Designing a nanobody against the C-terminal domain of an actinomycete ParB protein

Target, the C-terminal domain-containing centromere-binding protein ParB: MAYFRVRMTDGSVRTQKALRMRTDAHNLYLEDRTAGAWRPVLERSLHEVEQLQRRFTENNGNWVWGPEPLPAPSSGTEA

Starting nanobody: EVQLVESGGGLVQAGGSLRLSCVASGIDFEEAALAWYRQPPGNERDWVATIDDEEIRYADSVKGRFTVSRDNAKNTLYLQMNSLEPEDTATYYCWDFEYEIWGQGTLVTVSS

Structure prediction before any mutation:
């Protein structure tokens, strides 16, 4: 599980645990795997996403937020 | 509102034990990524341990002496400290990664 932080253009912020992040032409998806299938746990329009961050572990053991680039669009069909 | 409240600190002799508590409110405690930090007098705040789901990690200086656990029914994170040394003297803080908040801290003093 990874932690993601999504900042929207309206200033709102959502923190979400998820197994992966993907995009298509319109949306950002954060997904978990349930009963052998990928399930979205967060879905947001790409036009409304201002900033993405992910949790990293520093050498001293601290958890920090670091920048996360938007992935290239995918269909979400990969296993 | 999100709050963390530490307790259980006090004066203890070297070789002794203490258990610290951090009671959380306003968070999804079972899903929380939580940490213990400590700040020795006149020094910077140092990482002690983290817990996230299945993963618990410890600083090298406390491995084998300190144990993290949680009680989801009480929304409480614990730090069991054994074989205490004077160098463990510090104010101990719990921290929530998601909300980026600290408790007020609890003072542990280990006398020789």

Numbering is sequential along each chain, with no antibody scheme. All structures and outcomes here are predictions; none comes from experiment.

The site is mostly β-strand, with the target's aromatic Y3, W63 and W65, basic R5, K17 and R55, and a turn around N60 to N62. Initially, the binder's F97 lies against the aromatics, its D52, D53 and E100 pair with the basic residues, and its framework Y37 and W47 meet the turn. Each variant is built on the best design so far, the incumbent.

1. I51L with F97Y seems, in the model, unfavorable to binding. In the binder, I51 only grazes target W63, while F97 packs against target Y3, R55, W63, V64 and W65. The variant cannot be placed reliably, so neither substitution can be singled out.

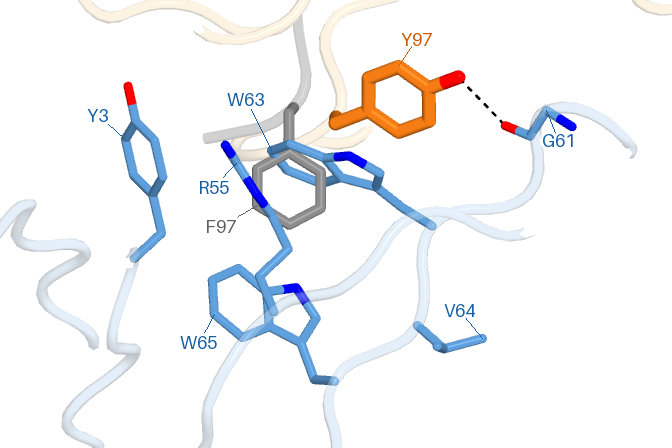
F97Y near target Y3, W63 and W65, with the old side chain gray, the new one orange and target residues blue. In every panel, a dashed line is a polar contact in that particular model; the discussion ignores those that don't recur across predictions.

2. For D52E with F97Y, predicted affinity declines. Binder D52 forms salt bridges with target K17 and R55, and a longer glutamate might fit them poorly. But the pose is again uncertain, and the tyrosine could equally be responsible.

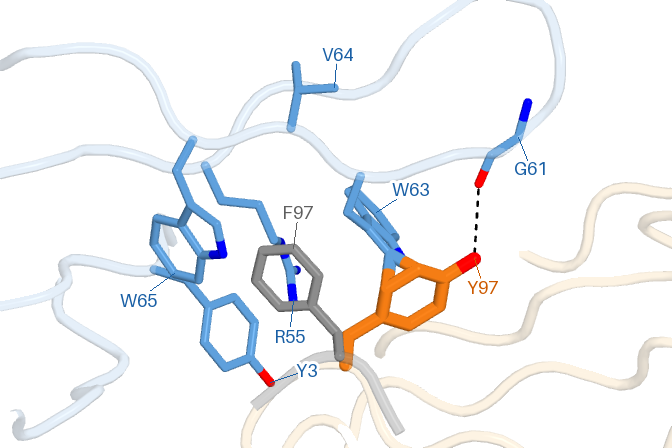
F97Y beside target Y3, R55, W63 and W65.

3. Relative to the incumbent, E31R with T50S is predicted to bind better, and both are kept. Binder position 31 trades a backbone hydrogen bond with target Y3 for one with K17, while S50 rests on target W63 as the threonine did. Binder E98 gains hydrogen bonds to target Y3 and T15, and D53 loses its salt bridge. The credit cannot be divided.

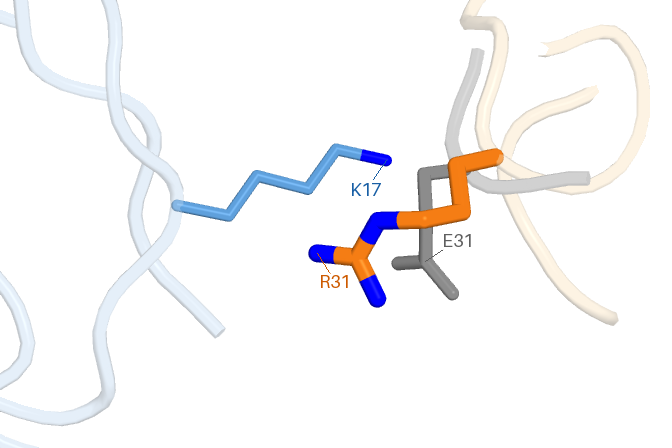
E31R beside target K17.

4. The model says R57L greatly strengthens the interface, and it is carried forward. The CDR2 arginine scarcely reaches the target, whereas leucine packs on target W63. The nanobody shifts: its W47 and S50 gain hydrogen bonds to target N62, while R31 and D52 let go of target K17. Removing a long, positive side chain near a basic site may be what permits this seating.

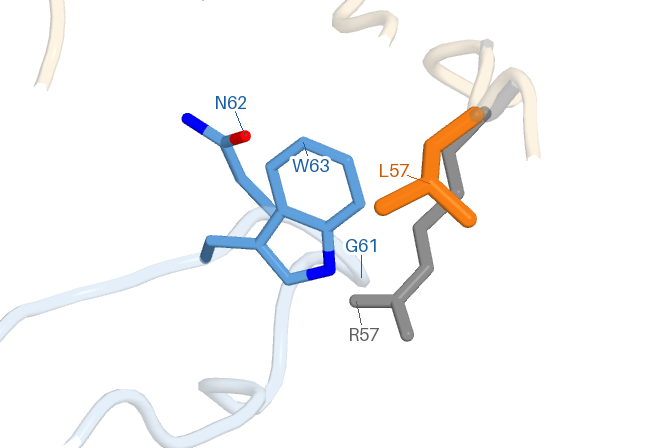
R57L near target G61, N62 and W63, with the old binder laid onto the new pose.

5. Predicted binding after R31S with I51L moves sharply downward. Binder R31, though close to the like-charged target R14, hydrogen-bonds to the target's T15 backbone; S31 instead bonds through its own backbone to target K17. Position 51 stays peripheral. The pose shifts, and binder W47 and S50 lose their bonds to target N62, which may outweigh new contacts elsewhere.

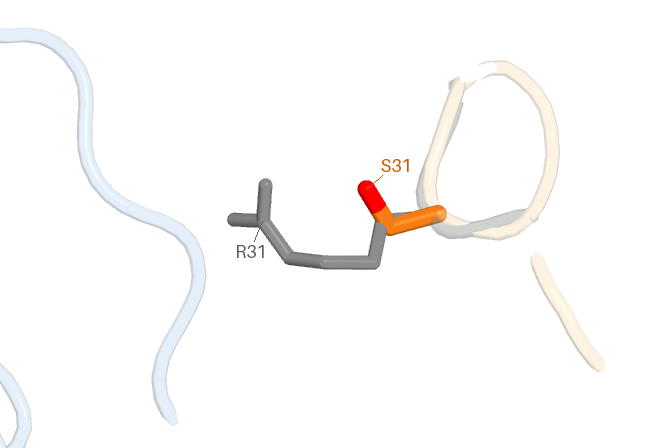
R31S, with the old binder laid onto the new pose and no target residue close enough to draw.

6. The computed outcome of F97V is strongly negative for binding. Valine keeps this CDR3 position's backbone hydrogen bond to target W65 and packs there, but gives up target W63. Binder S50 also loses target N62. A short, branched side chain probably cannot cover the surface that a ring does.

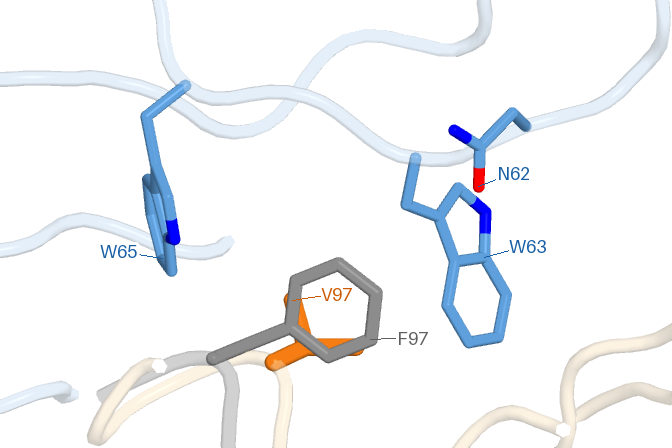
F97V beside target N62, W63 and W65.

7. S50H appears highly unfavorable to predicted binding. Histidine still touches target W63, but hydrogen-bonds to the target's G61 backbone in place of N62. Binder W47 loses its bond to N62 too, and binder D53 and E54 lose theirs to target Y3. The ring is probably too bulky here.

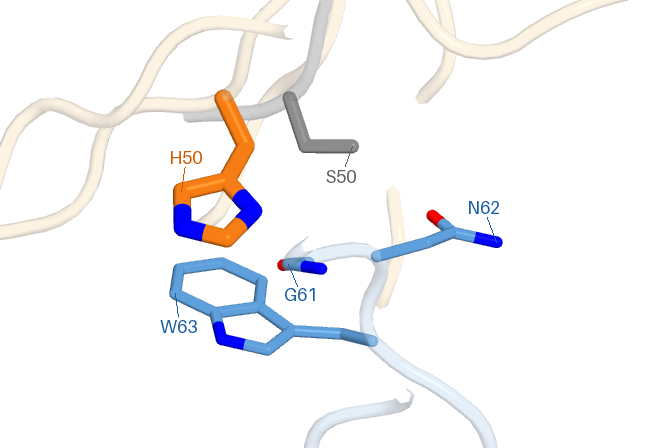
S50H beside target G61, N62 and W63.

8. For A33Q with F97Y, predicted affinity improves, and both join the incumbent. In CDR1, alanine touches only target W63, whereas glutamine packs on target Y3 and W65 and hydrogen-bonds to T15 and R55. Binder Y97 preserves the phenylalanine's contacts and adds a hydrogen bond to target N62, as S50 loses its own. Binder D53 regains target K17. Neither substitution is isolated, but the tyrosine of variants 1 and 2 evidently suits this background.

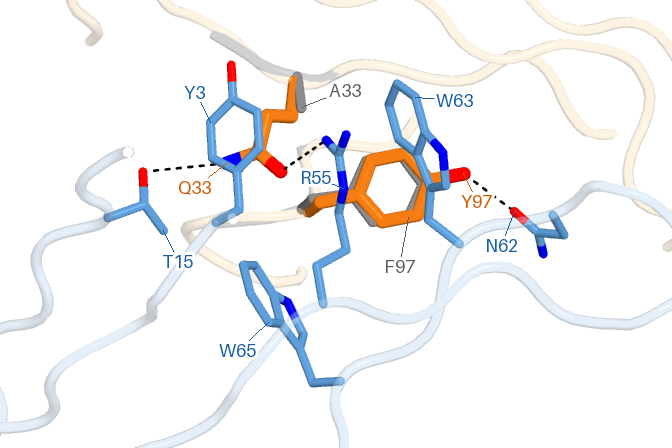
A33Q and F97Y among target Y3, T15, R55, N62, W63 and W65.

9. D53Y with E54V is expected to bind far worse than the incumbent. Both CDR2 carboxylates form salt bridges with target K17, and D53 also hydrogen-bonds to target Y3. No dependable pose emerges, plausibly because the lysine loses its charged partners.

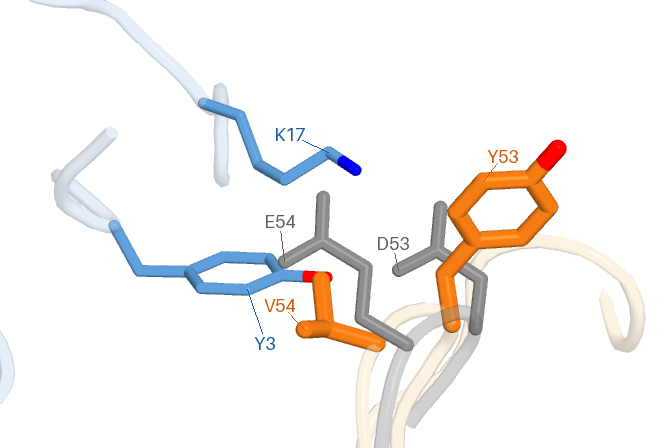
D53Y and E54V near target Y3 and K17, with the variant laid onto the earlier design's pose.

10. The model says E54D with L57A leaves the interface about as strong, and the incumbent stays. Aspartate maintains the salt bridge to target K17. Alanine gives up target W63 and merely brushes G61. Unless the substitutions offset each other, the gain in variant 4 may owe more to removing arginine than to leucine's packing.

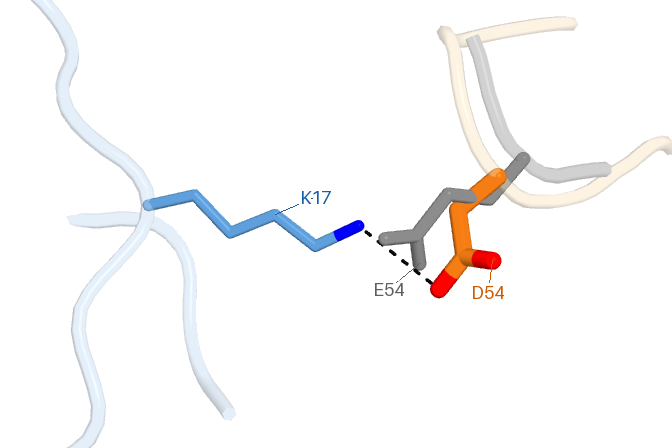
E54D beside target K17.

11. Per the model, binding after S50L falls steeply. Binder S50 sits against target W63, and with leucine there is no trustworthy pose. As with histidine, crowding is the likely explanation.

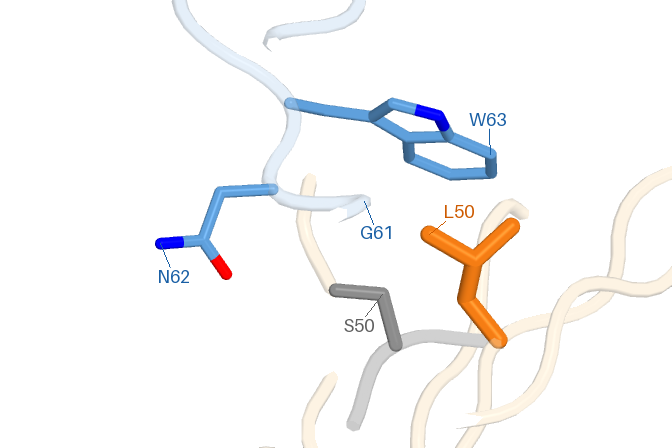
S50L near target G61, N62 and W63.

12. D53W computes as negative for binding. The binder's aspartate engages target Y3 and K17 through a hydrogen bond and a salt bridge, whereas tryptophan only skims Y3. Neighboring D52 also loses its packing on Y3. A new backbone hydrogen bond from binder Y97 to target R5 apparently does not compensate.

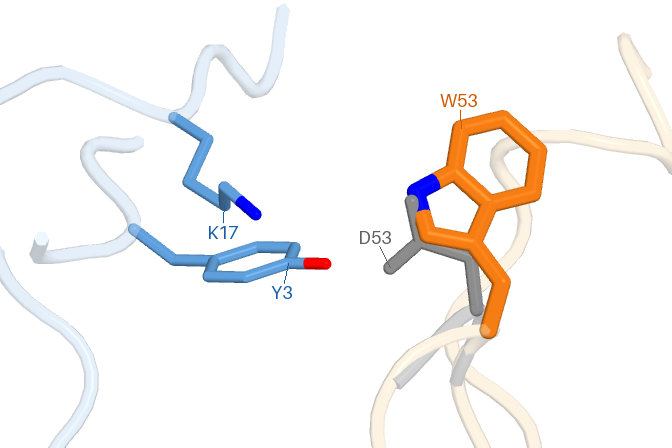
D53W beside target Y3 and K17.

13. D52S with Y97D looks very unfavorable in the prediction. The pair removes the binder's carboxylate facing target R55 and its ring lying on target W63. Either loss could matter, and the pose is too uncertain to separate them.

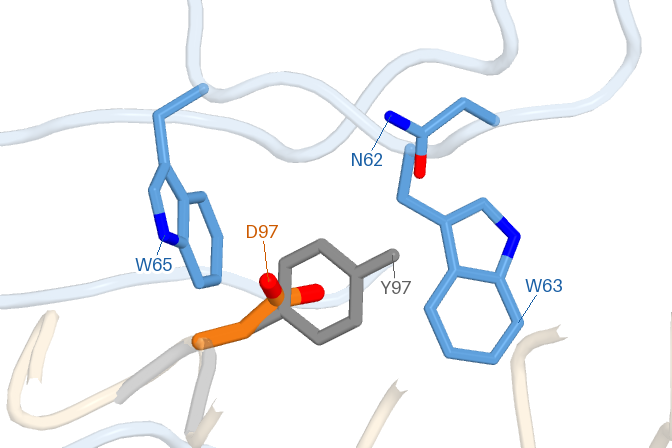
Y97D near target N62, W63 and W65, with the variant laid onto the earlier design's pose.

14. For R31E with Y97L, modelled affinity drops. Glutamate might seem a better neighbor for target R14, yet it makes no stable contact, and the bond to the target's T15 backbone is lost. Leucine packs on target R55, W63 and W65 but cannot supply the tyrosine's hydrogen bond to N62. Both may contribute.

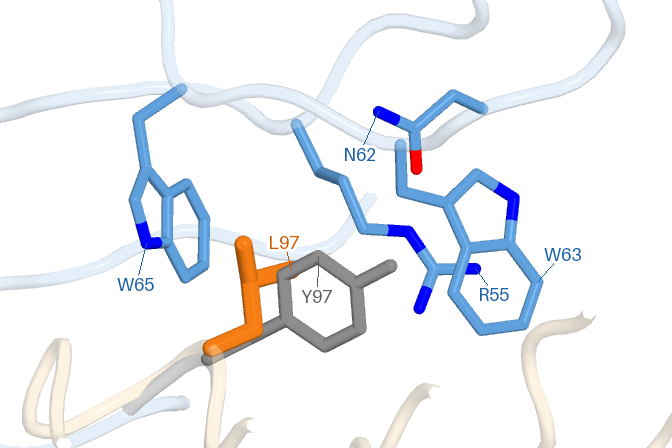
Y97L among target R55, N62, W63 and W65.

15. L57I is predicted to bind about the same as the incumbent, which is retained. Both isomers pack on target W63, and this position seems indifferent to their branching.

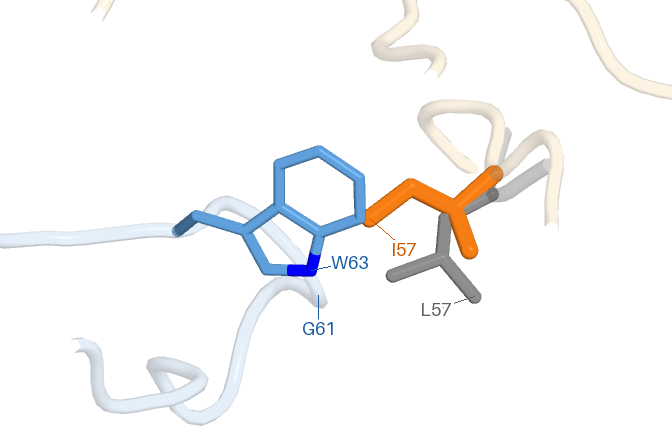
L57I beside target G61 and W63.

16. The model says D53W with E54L severely weakens the interface. Both new side chains pack on target K17, and the tryptophan also on Y3, but the salt bridges are gone. The drop exceeds that for D53W alone, suggesting that the lysine needs a nearby charge more than hydrophobic cover.

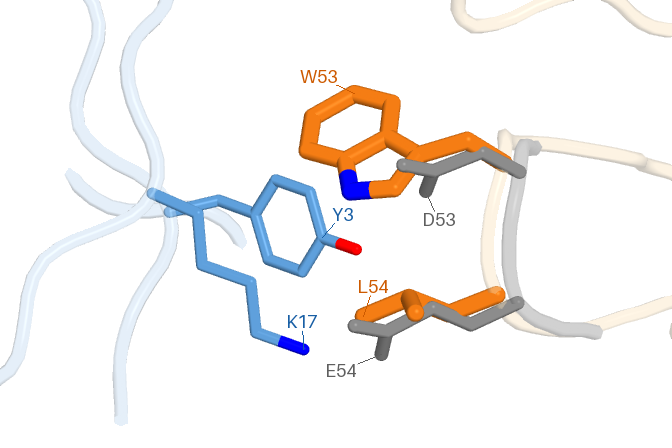
D53W and E54L beside target Y3 and K17.

The best design is variant 8, which carries E31R, A33Q, T50S, R57L and F97Y. Its modelled interface is confident, and it is predicted to bind far better than the starting nanobody.

Final sequence: EVQLVESGGGLVQAGGSLRLSCVASGIDFERAQLAWYRQPPGNERDWVASIDDEEILYADSVKGRFTVSRDNAKNTLYLQMNSLEPEDTATYYCWDYEYEIWGQGTLVTVSS

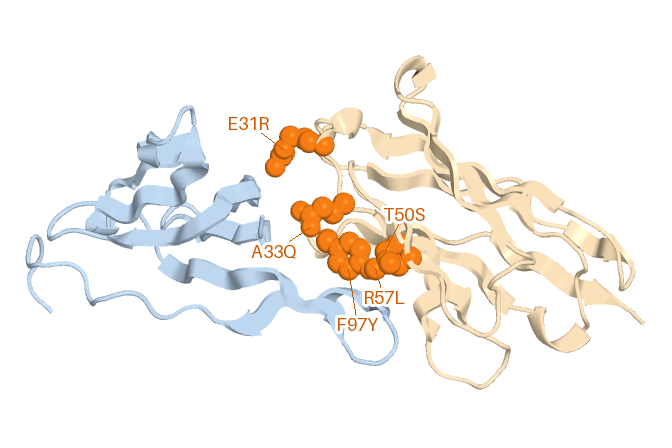
The final complex, with the target pale blue, the binder pale orange and side chains that differ from the start as orange spheres.

The predictions favor a binder that covers the target's aromatic patch and offers carboxylates to the basic residues around it. At binder position 97 they favor a ring over target W63, best seen as tyrosine reaching N62, together with Q33 contacting target Y3, T15, R55 and W65. Binder D52 faces target R55, while D53 and an acid at 54 meet K17. Position 50 should stay small, and 57 accepts leucine, isoleucine and probably alanine. Arginine at 31 is tentatively preferred, though never tested alone. The binder's Y37, W47, E98 and E100 hold the target's turn, T15 and R5, but are never varied. The changes to avoid are bulk at 50, arginine at 57, a small side chain at 97, and hydrophobic replacements for the acids facing target K17.